# Mutations in a minibinder against exosortase A system-associated hydrolase 2

The target was exosortase A system-associated hydrolase 2 from Pseudomonadota.

Target sequence: MHPRLRITPSFIQGGVGKLFSIHYAPDCITSESECFVVASSFAEEMNRCRYMGTMLAQQLTQQNFGFLVVDAYGTGDSDGEFRDSNWEQSCQDLMTAVSYADTLGYKQVSIMGVRLGALQAMQISGAIKNLKRLIFWQPVINGQATLTQFLRIKIAASMQRDEKVETTQEMEKQIENGQYISVSGYEVGPDLFKGIKAAKFESYIGAVSVPVGWFTVISSTDRKTPRGDLMMIEKWRQKGVAVNHQEIVGPPFWLAHERTLVPELVDATVRYVTESV

Starting binder: GLKELLKLSKKYKKKVEDDDEGKDNVEYFIYLIKKVLKTGDFDDFIEEGLEFLAFLYDNSDKDNRKILKDIEKDLKNDKKKFIKKFIKFIKKLL

Here is the predicted structure of the unmutated complex.
Amino acid sequence: MHPRLRITPSFIQGGVGKLFSIHYAPDCITSESECFVVASSFAEEMNRCRYMGTMLAQQLTQQNFGFLVVDAYGTGDSDGEFRDSNWEQSCQDLMTAVSYADTLGYKQVSIMGVRLGALQAMQISGAIKNLKRLIFWQPVINGQATLTQFLRIKIAASMQRDEKVETTQEMEKQIENGQYISVSGYEVGPDLFKGIKAAKFESYIGAVSVPVGWFTVISSTDRKTPRGDLMMIEKWRQKGVAVNHQEIVGPPFWLAHERTLVPELVDATVRYVTESV
Amino acid sequence: GLKELLKLSKKYKKKVEDDDEGKDNVEYFIYLIKKVLKTGDFDDFIEEGLEFLAFLYDNSDKDNRKILKDIEKDLKNDKKKFIKKFIKFIKKLL
């Protein structure tokens, strides 16, 4: 028997415009119910991670958790264009999503940060009174790394089209001089670039005291979690934060152009949240 | 062939071990090689292998950038020639 999912799309009011939301609800929301609010990955990674997010939402609601995805201004089905987005507004949109979960009846809110979304989750966590825990899927700890990887998509496309190829350094100079750079239909301008470039995990780590589930996806059993990530985990543990760190063997689904699933990551996440109640 | 490229890519991964970004790019490339070895379908590699070439291009000097563009031209046209050239290039980096 397959239980019926309760999926409710709606528009909610953000600071600048309306934001599209999808709420995956348990059968009954009570004062003890916990909602996982998603801080989404960046640009094309958002679409590539969609299938994994849906799998998790389905399994979490079967365990009586809520799951909420709200598209930031300029992304997905929300108002605005990507070129109008900026880091601070996107963080505020995540706060709006947390407030929306409160209006739905959830008294406990957790944030699930996927990739770059982990930095947004970190930035706002200190302001959330009813934050229960953080869940990270392959978190980005330095926003500059995301920008470099994103601009390389344009390098690949330019090579493929046998066009003049600009390096990431050359493109960064253009953005810093006020230009927009289009990558895969996403226009990145100076405000968004500056905000992401400045985002660093270590700037926020001292304001977070809730338990953390940290999930790393590794392509083989040979090599483990990146050294920089391990250093952040250790800093948190030294400050007394409970960090559950798991390495899951699977393909890097956030990079894949085709639908790629890592069911073991979903299973591990569900086990962590159900066993840590 | 692909088995040699896999071996050399694993060596290169170890060389860039201290660079988290470099490791991520090499691991994705290794994943693609393993996928082709398992399935025999080189078309997936053609579509997605360009990301590792872009990483190498971005981090290369002027001479190596010319070589990488030349290698890219063979990716769609002659898979054996592409693999042979790429093996030679990775050996140069090691």

Nothing was measured in the laboratory: all structures and effects on binding are model predictions.

## Binder helix 2

The first variant changed the binder's Asp24 to Glu, and predicted affinity rose. Asp24, in helix 2, had no lasting contact with the target, whereas the longer Glu just reached the target's Arg115 and Trp254. Bringing a negative charge nearer to that arginine may have helped, although the binder's Lys69 also settled against the target's Val165. This variant became the current lead.

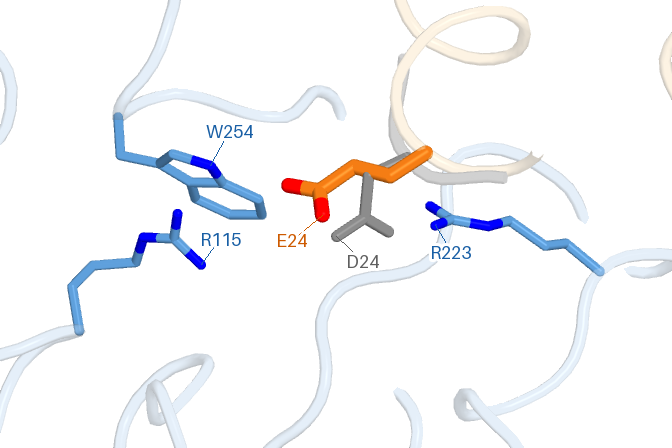
Asp24 to Glu with target Arg115, Arg223 and Trp254, showing the old side chain in gray, the new one in orange and target residues in blue. Each close-up shows one of several predicted models, with close polar atoms joined by dashes; the text goes by what most predictions agree on, which may be fewer bonds.

Tyr28 to Phe, also in helix 2, was predicted to be harmless but no improvement. Both rings lay against the target's Pro252 and Leu255, suggesting that the hydroxyl mattered little in this background. Binder Lys69 lost its packing with target Val165, and the mutation was not kept.

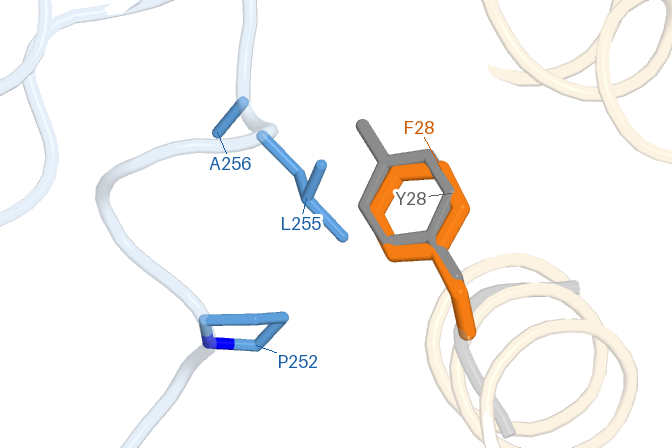
Tyr28 to Phe with target Pro252, Leu255 and Ala256.

Asn25 to Lys was computed to be unfavorable and was dropped. Asn25 had grazed the target's Gln149 and Arg152, while Lys grazed only Gln149, and binder Tyr31 gained contact with target Ser219. A positive charge may be unwelcome so near Arg152, but these faint contacts did not establish a cause.

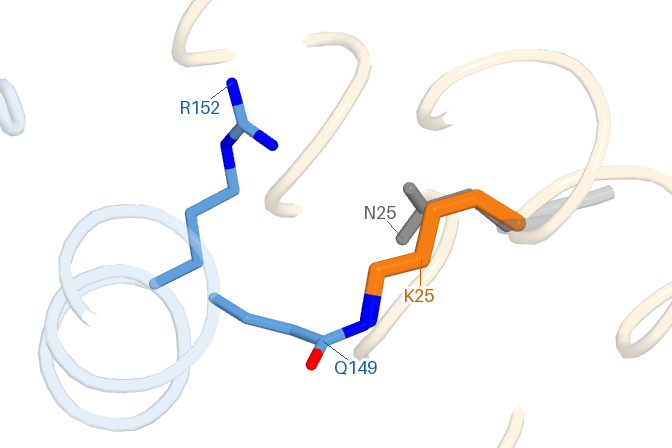
Asn25 to Lys with target Gln149 and Arg152.

## Binder helices 2 to 4 across the target face

A variant combining Tyr31 to His, Phe55 to Trp and Lys76 to Glu was inferior to the current lead by the score. In helix 2, His31 lay against the target's Ser219, giving up the tyrosine's packing with Pro251 and Pro252. Trp55 in helix 3 still rested on target Arg152, and Glu76 in helix 4 turned a slight contact with target Gln160 into a hydrogen bond.

Elsewhere, binder Asp20, Tyr28 and Ala54 lost contacts with target Gly228, Leu255 and Arg152, respectively. Reduced nonpolar packing may have outweighed the new bond, but no mutation could be singled out, and none was kept.

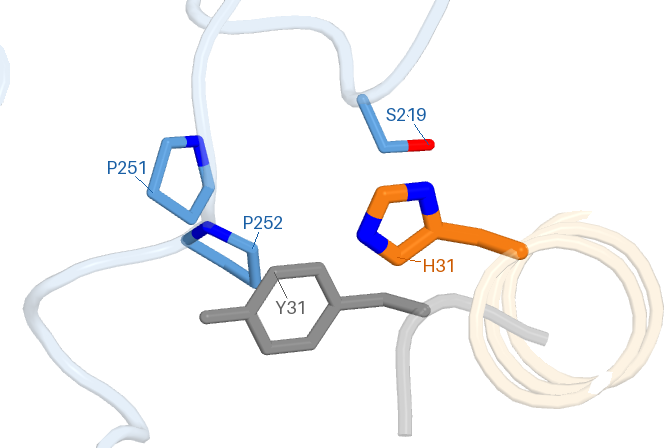
Tyr31 to His with target Ser219, Pro251 and Pro252.

Predicted affinity held steady with Glu48 to Asn, in helix 3. Glu48 had leaned on the target's His257 and hydrogen-bonded to its backbone, while Asn only brushed His257 and Leu255. The binder's neighboring Glu47 moved against His257, perhaps compensating. The current lead stayed as it was.

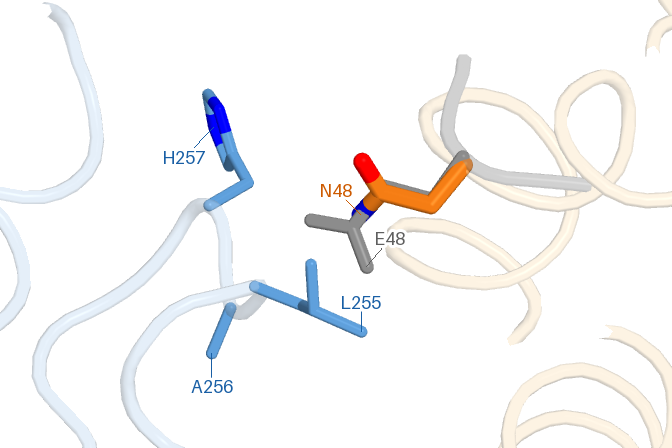
Glu48 to Asn with target Leu255, Ala256 and His257.

Together, Glu47 to Ala, Tyr57 to Gln and Leu68 to Asn were predicted to be very harmful. The model could not place this variant on the target with confidence, so its contacts were unknown. In the current lead, Tyr57 in helix 3 covered the target's Ile155, Met159 and Val165, Leu68 in helix 4 lightly met Met159, and Glu47 had no stable partner. Polar amides would be expected to suit that hydrophobic patch poorly. The variant was discarded.

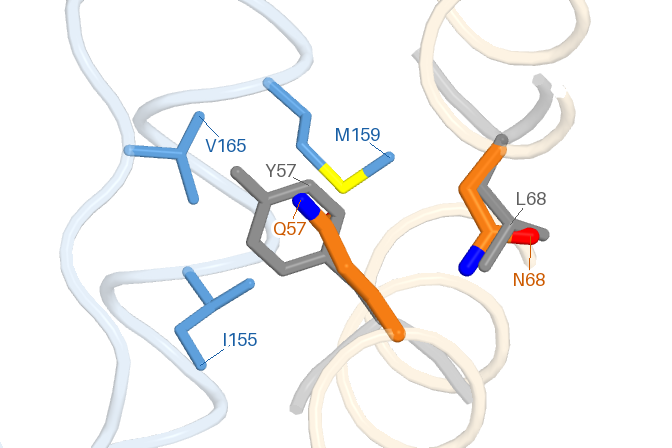
Tyr57 to Gln and Leu68 to Asn, laid onto the earlier design's pose, with target Ile155, Met159 and Val165.

Predicted affinity fell sharply with Phe55 to Thr, Tyr57 to Met and Leu68 to Val, and this variant was also discarded. Again no reliable binding position emerged. The mutations removed the ring resting on the target's Arg152 and the ring covering its hydrophobic patch, and shortened the side chain at 68.

Both this variant and the previous one replaced Tyr57 and Leu68, suggesting that bulk at one or both positions mattered, for contact or for the binder's own fold. Neither was tested alone.

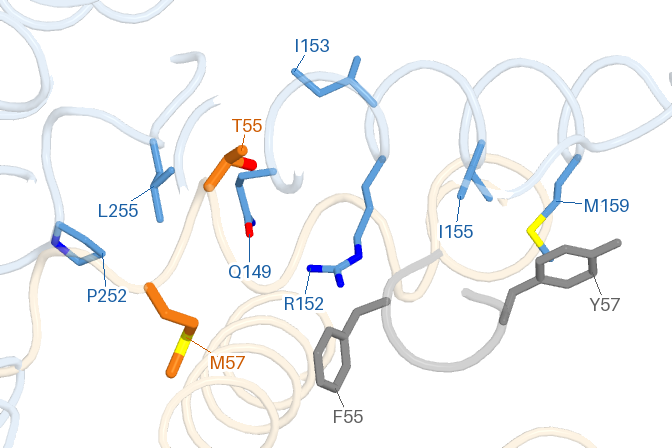
Tyr57 to Met and Phe55 to Thr, laid onto the earlier design's pose, with target residues including Arg152, Ile155 and Met159.

## Charged positions around the interface

Lys13 to Glu, in helix 1, was predicted to be helpful. Lys13 had no consistent target contact, but Glu formed a salt bridge with the target's Arg223. Presenting an opposite charge to this arginine probably explained the gain, even though the binder's Lys34 now also sat near it. This variant became the current lead.

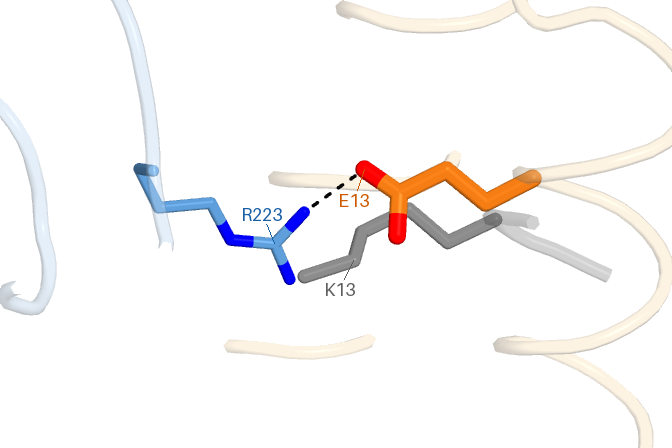
Lys13 to Glu with target Arg223.

By the score, Glu24 to Gln was level with the current lead and was not adopted. A faint contact with the target's Arg115 gave way to an equally faint one with Pro226. Since the neutral amide did as well as the acid, the earlier advantage over Asp may have owed more to length than to charge.

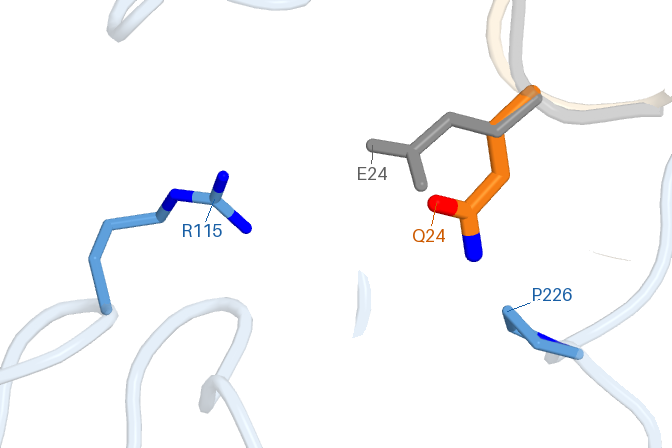
Glu24 to Gln with target Arg115 and Pro226.

Lys69 to Arg, in helix 4, was computed to be neutral. Lys had skimmed the target's Met159, Glu163 and Val165. Arg lay against Met159 and Val165, formed a salt bridge with Asp162 and hydrogen-bonded to the backbone of Glu163. Its guanidinium group suited this acidic loop, yet the richer contacts brought no clear predicted gain, and the current lead kept Lys.

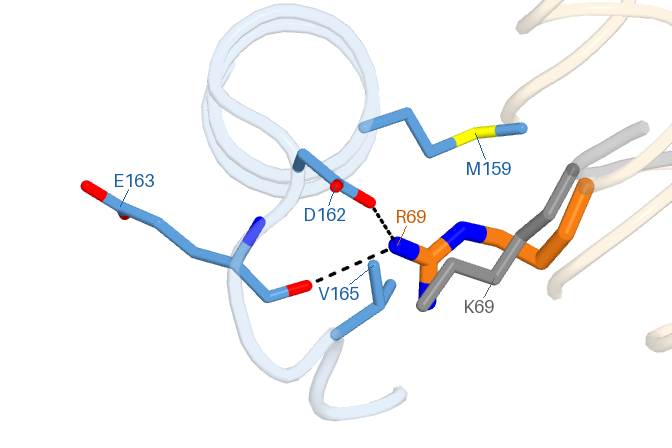
Lys69 to Arg with target Met159, Asp162, Glu163 and Val165.

## The target's Pro252 loop and the helix bearing Met159

Tyr28 to Phe, now on the lead carrying Glu13, left predicted affinity essentially unchanged. As before, either ring covered the target's Pro252 and Leu255, and Tyr was retained.

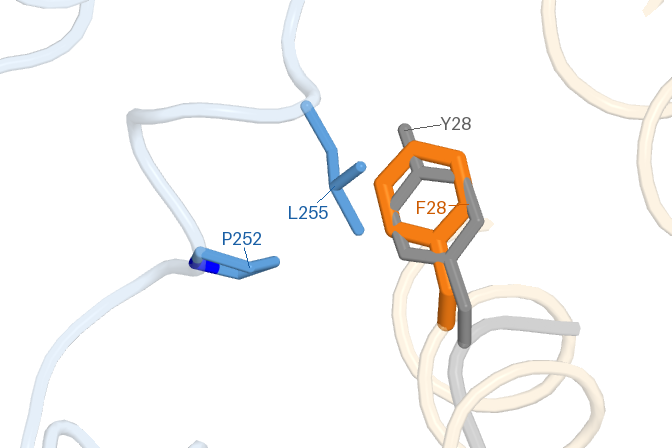
Tyr28 to Phe with target Pro252 and Leu255.

The combination of Leu53 to Phe, Arg65 to Lys and Glu72 to Ser was computed to be unfavorable. Phe53 in helix 3 pressed more closely on the target's Met159 than Leu had. In helix 4, Ser72 kept the contact with Met159, and Lys65 was as marginal to target Thr167 as Arg had been. Binder Asp20 also gained packing with target Pro226 and Arg227. These contacts did not account for the decline, and the variant was set aside.

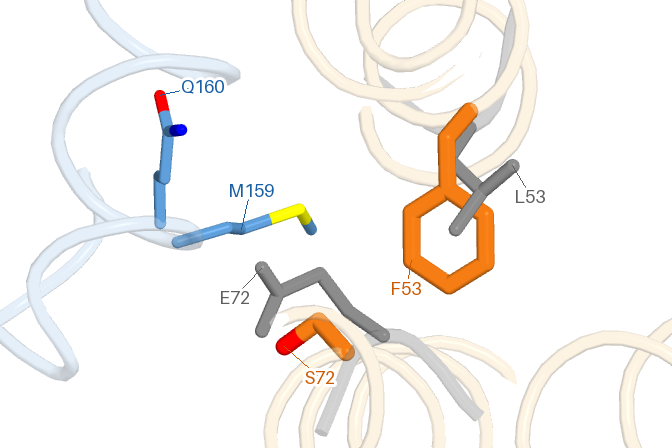
Glu72 to Ser and Leu53 to Phe with target Met159 and Gln160.

With Glu21 to Val, Lys34 to Ala and Lys69 to Arg, predicted affinity rose. In helix 2, position 21 exchanged a salt bridge to the target's Arg152 for packing against Ala145, Thr148 and Gln149, a helical surface suited to a small nonpolar group. Binder Asp19 took over the bridge. Ala34 made no lasting contact but removed a positive charge near target Arg223, and Arg69 again bonded to target Asp162 and the Glu163 backbone.

Binder Glu24 gained a salt bridge with target Arg115 and a hydrogen bond to Trp254, and binder Asp44 no longer sat near the like-charged target Glu258. Binder Asp20 and Tyr31 lost contacts with target Gly228 and Pro252, respectively. Because Arg69 alone had been neutral, the gain probably involved Val21, Ala34 or both. All three mutations passed into the current lead.

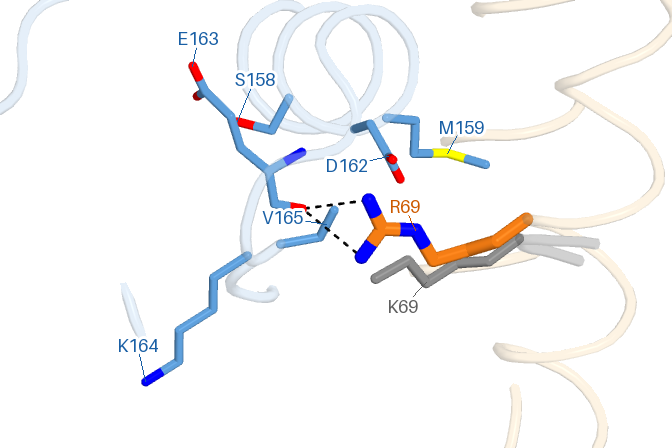
Lys69 to Arg with target residues including Met159, Asp162, Glu163 and Val165.

## The target's Arg223 and His257 loops

A variant with Lys23 to Tyr, Tyr28 to Phe and Glu48 to Asp was inferior by the score and was not kept. In helix 2, Tyr23 grazed the target's Arg223 and Lys224 where Lys had no regular contact, and Phe28 added target Ala256 to its usual partners. Asp48 turned a slight touch on target His257 into packing and hydrogen bonds.

However, binder Glu47 and Glu51 lost His257, binder Asp19 lost its bridge to target Arg152, and binder Asp44 returned near target Glu258. These changes may have outweighed the gains, which included binder Tyr31 against target Pro252 and binder Ala54 against Arg152.

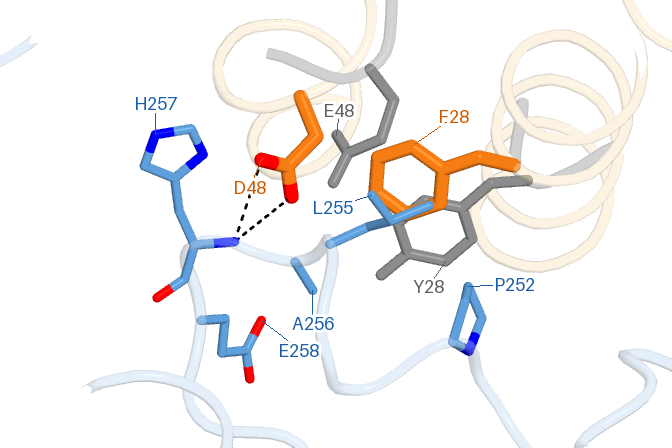
Tyr28 to Phe and Glu48 to Asp with target Pro252, Leu255, Ala256, His257 and Glu258.

On its own, Tyr28 to Phe was predicted to be harmful in this background and was rejected. The ring kept the target's Pro252 and Leu255 and added Ala256, but binder Asp44 again approached target Glu258. That repulsion may explain why a previously neutral mutation now carried a cost.

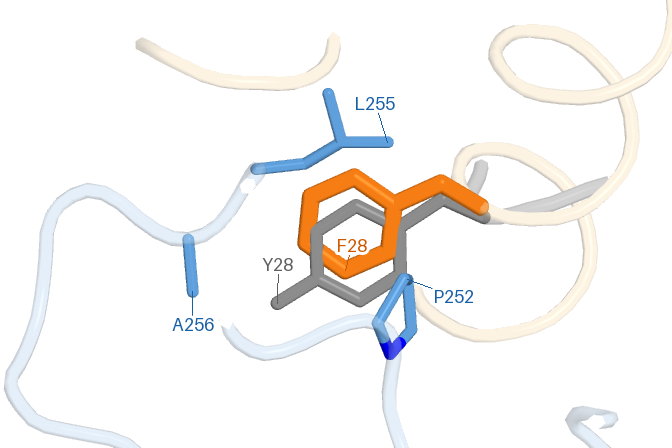
Tyr28 to Phe with target Pro252, Leu255 and Ala256.

Lys23 to Tyr alone was computed to be strongly unfavorable and was dropped. Tyr made only glancing contact with the target's Arg223 and Lys224. Binder Arg69 gained packing with target Met159, but binder Asp19 lost its bridge to Arg152 and binder Glu24 lost its packing with Leu255. The Asp19 bridge vanished in both variants carrying Tyr23, so the bulky ring may have shifted this end of helix 2.

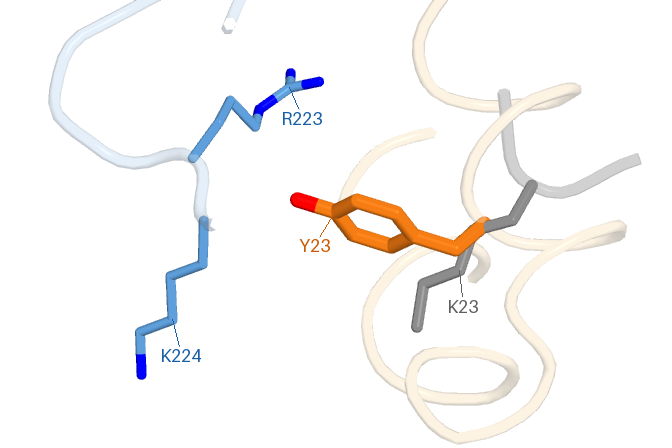
Lys23 to Tyr with target Arg223 and Lys224.

Glu48 to Asp alone was predicted to be harmless, with no clear benefit. The shorter acid sat against the target's Ala256 and His257 and hydrogen-bonded to the His257 backbone, where Glu had made little contact. Binder Ala54 gained packing with target Arg152, but binder Glu51 lost its hydrogen bond to His257, so the changes may have canceled out. Glu48 was retained.

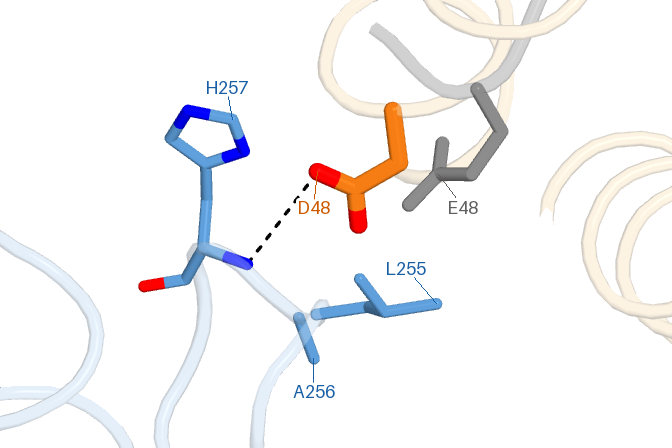
Glu48 to Asp with target Leu255, Ala256 and His257.

## The resulting complex

The best design overall carried Lys13 to Glu, Glu21 to Val, Asp24 to Glu, Lys34 to Ala and Lys69 to Arg. It was far superior to the starting binder by the score, and its interface was predicted with confidence.

Final binder: GLKELLKLSKKYEKKVEDDDVGKENVEYFIYLIAKVLKTGDFDDFIEEGLEFLAFLYDNSDKDNRKILRDIEKDLKNDKKKFIKKFIKFIKKLL

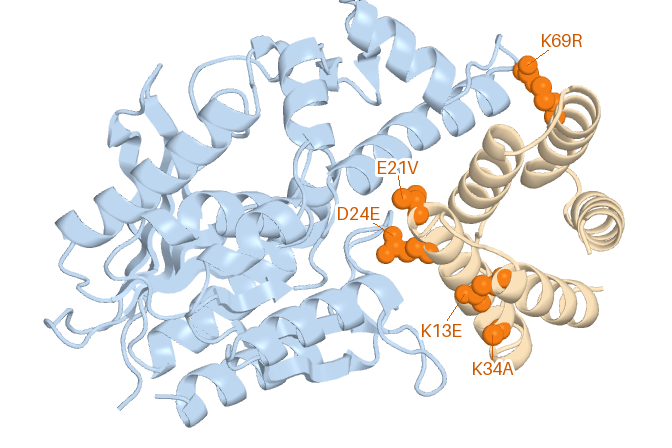
The whole final complex, with the target in pale blue, the binder in pale orange and side chains that differ from the start as orange spheres.

## What the predictions favored

The predictions favored acidic binder residues facing the target's arginines: Glu13 and Glu27 at Arg223, Asp19 and Asp58 at Arg152, and Glu24 at Arg115. Asp58 also hydrogen-bonded to target Thr168, while binder Glu47 and Glu51 engaged target His257. Position 48 tolerated Glu, Asn or Asp, and Arg69 matched the target's Asp162 loop without a predicted gain of its own.

Nonpolar packing carried much of the rest. Binder Tyr57 covered target Ile155, Met159 and Val165, with the small Ala54 against Ile155 and Ala156. Binder Tyr28 and Tyr31 covered the target's Pro251, Pro252 and Leu255, and binder Val21 lay against target Ala145, Thr148 and Gln149.

The predictions argued against Tyr at binder position 23, Lys at 25, Phe at 28 in the final background, and variants replacing both Tyr57 and Leu68. Less directly, they disfavored positive charge near target Arg223 and negative charge near target Glu258. Extra contacts at a mutated position did not reliably raise predicted affinity, particularly when others were lost elsewhere.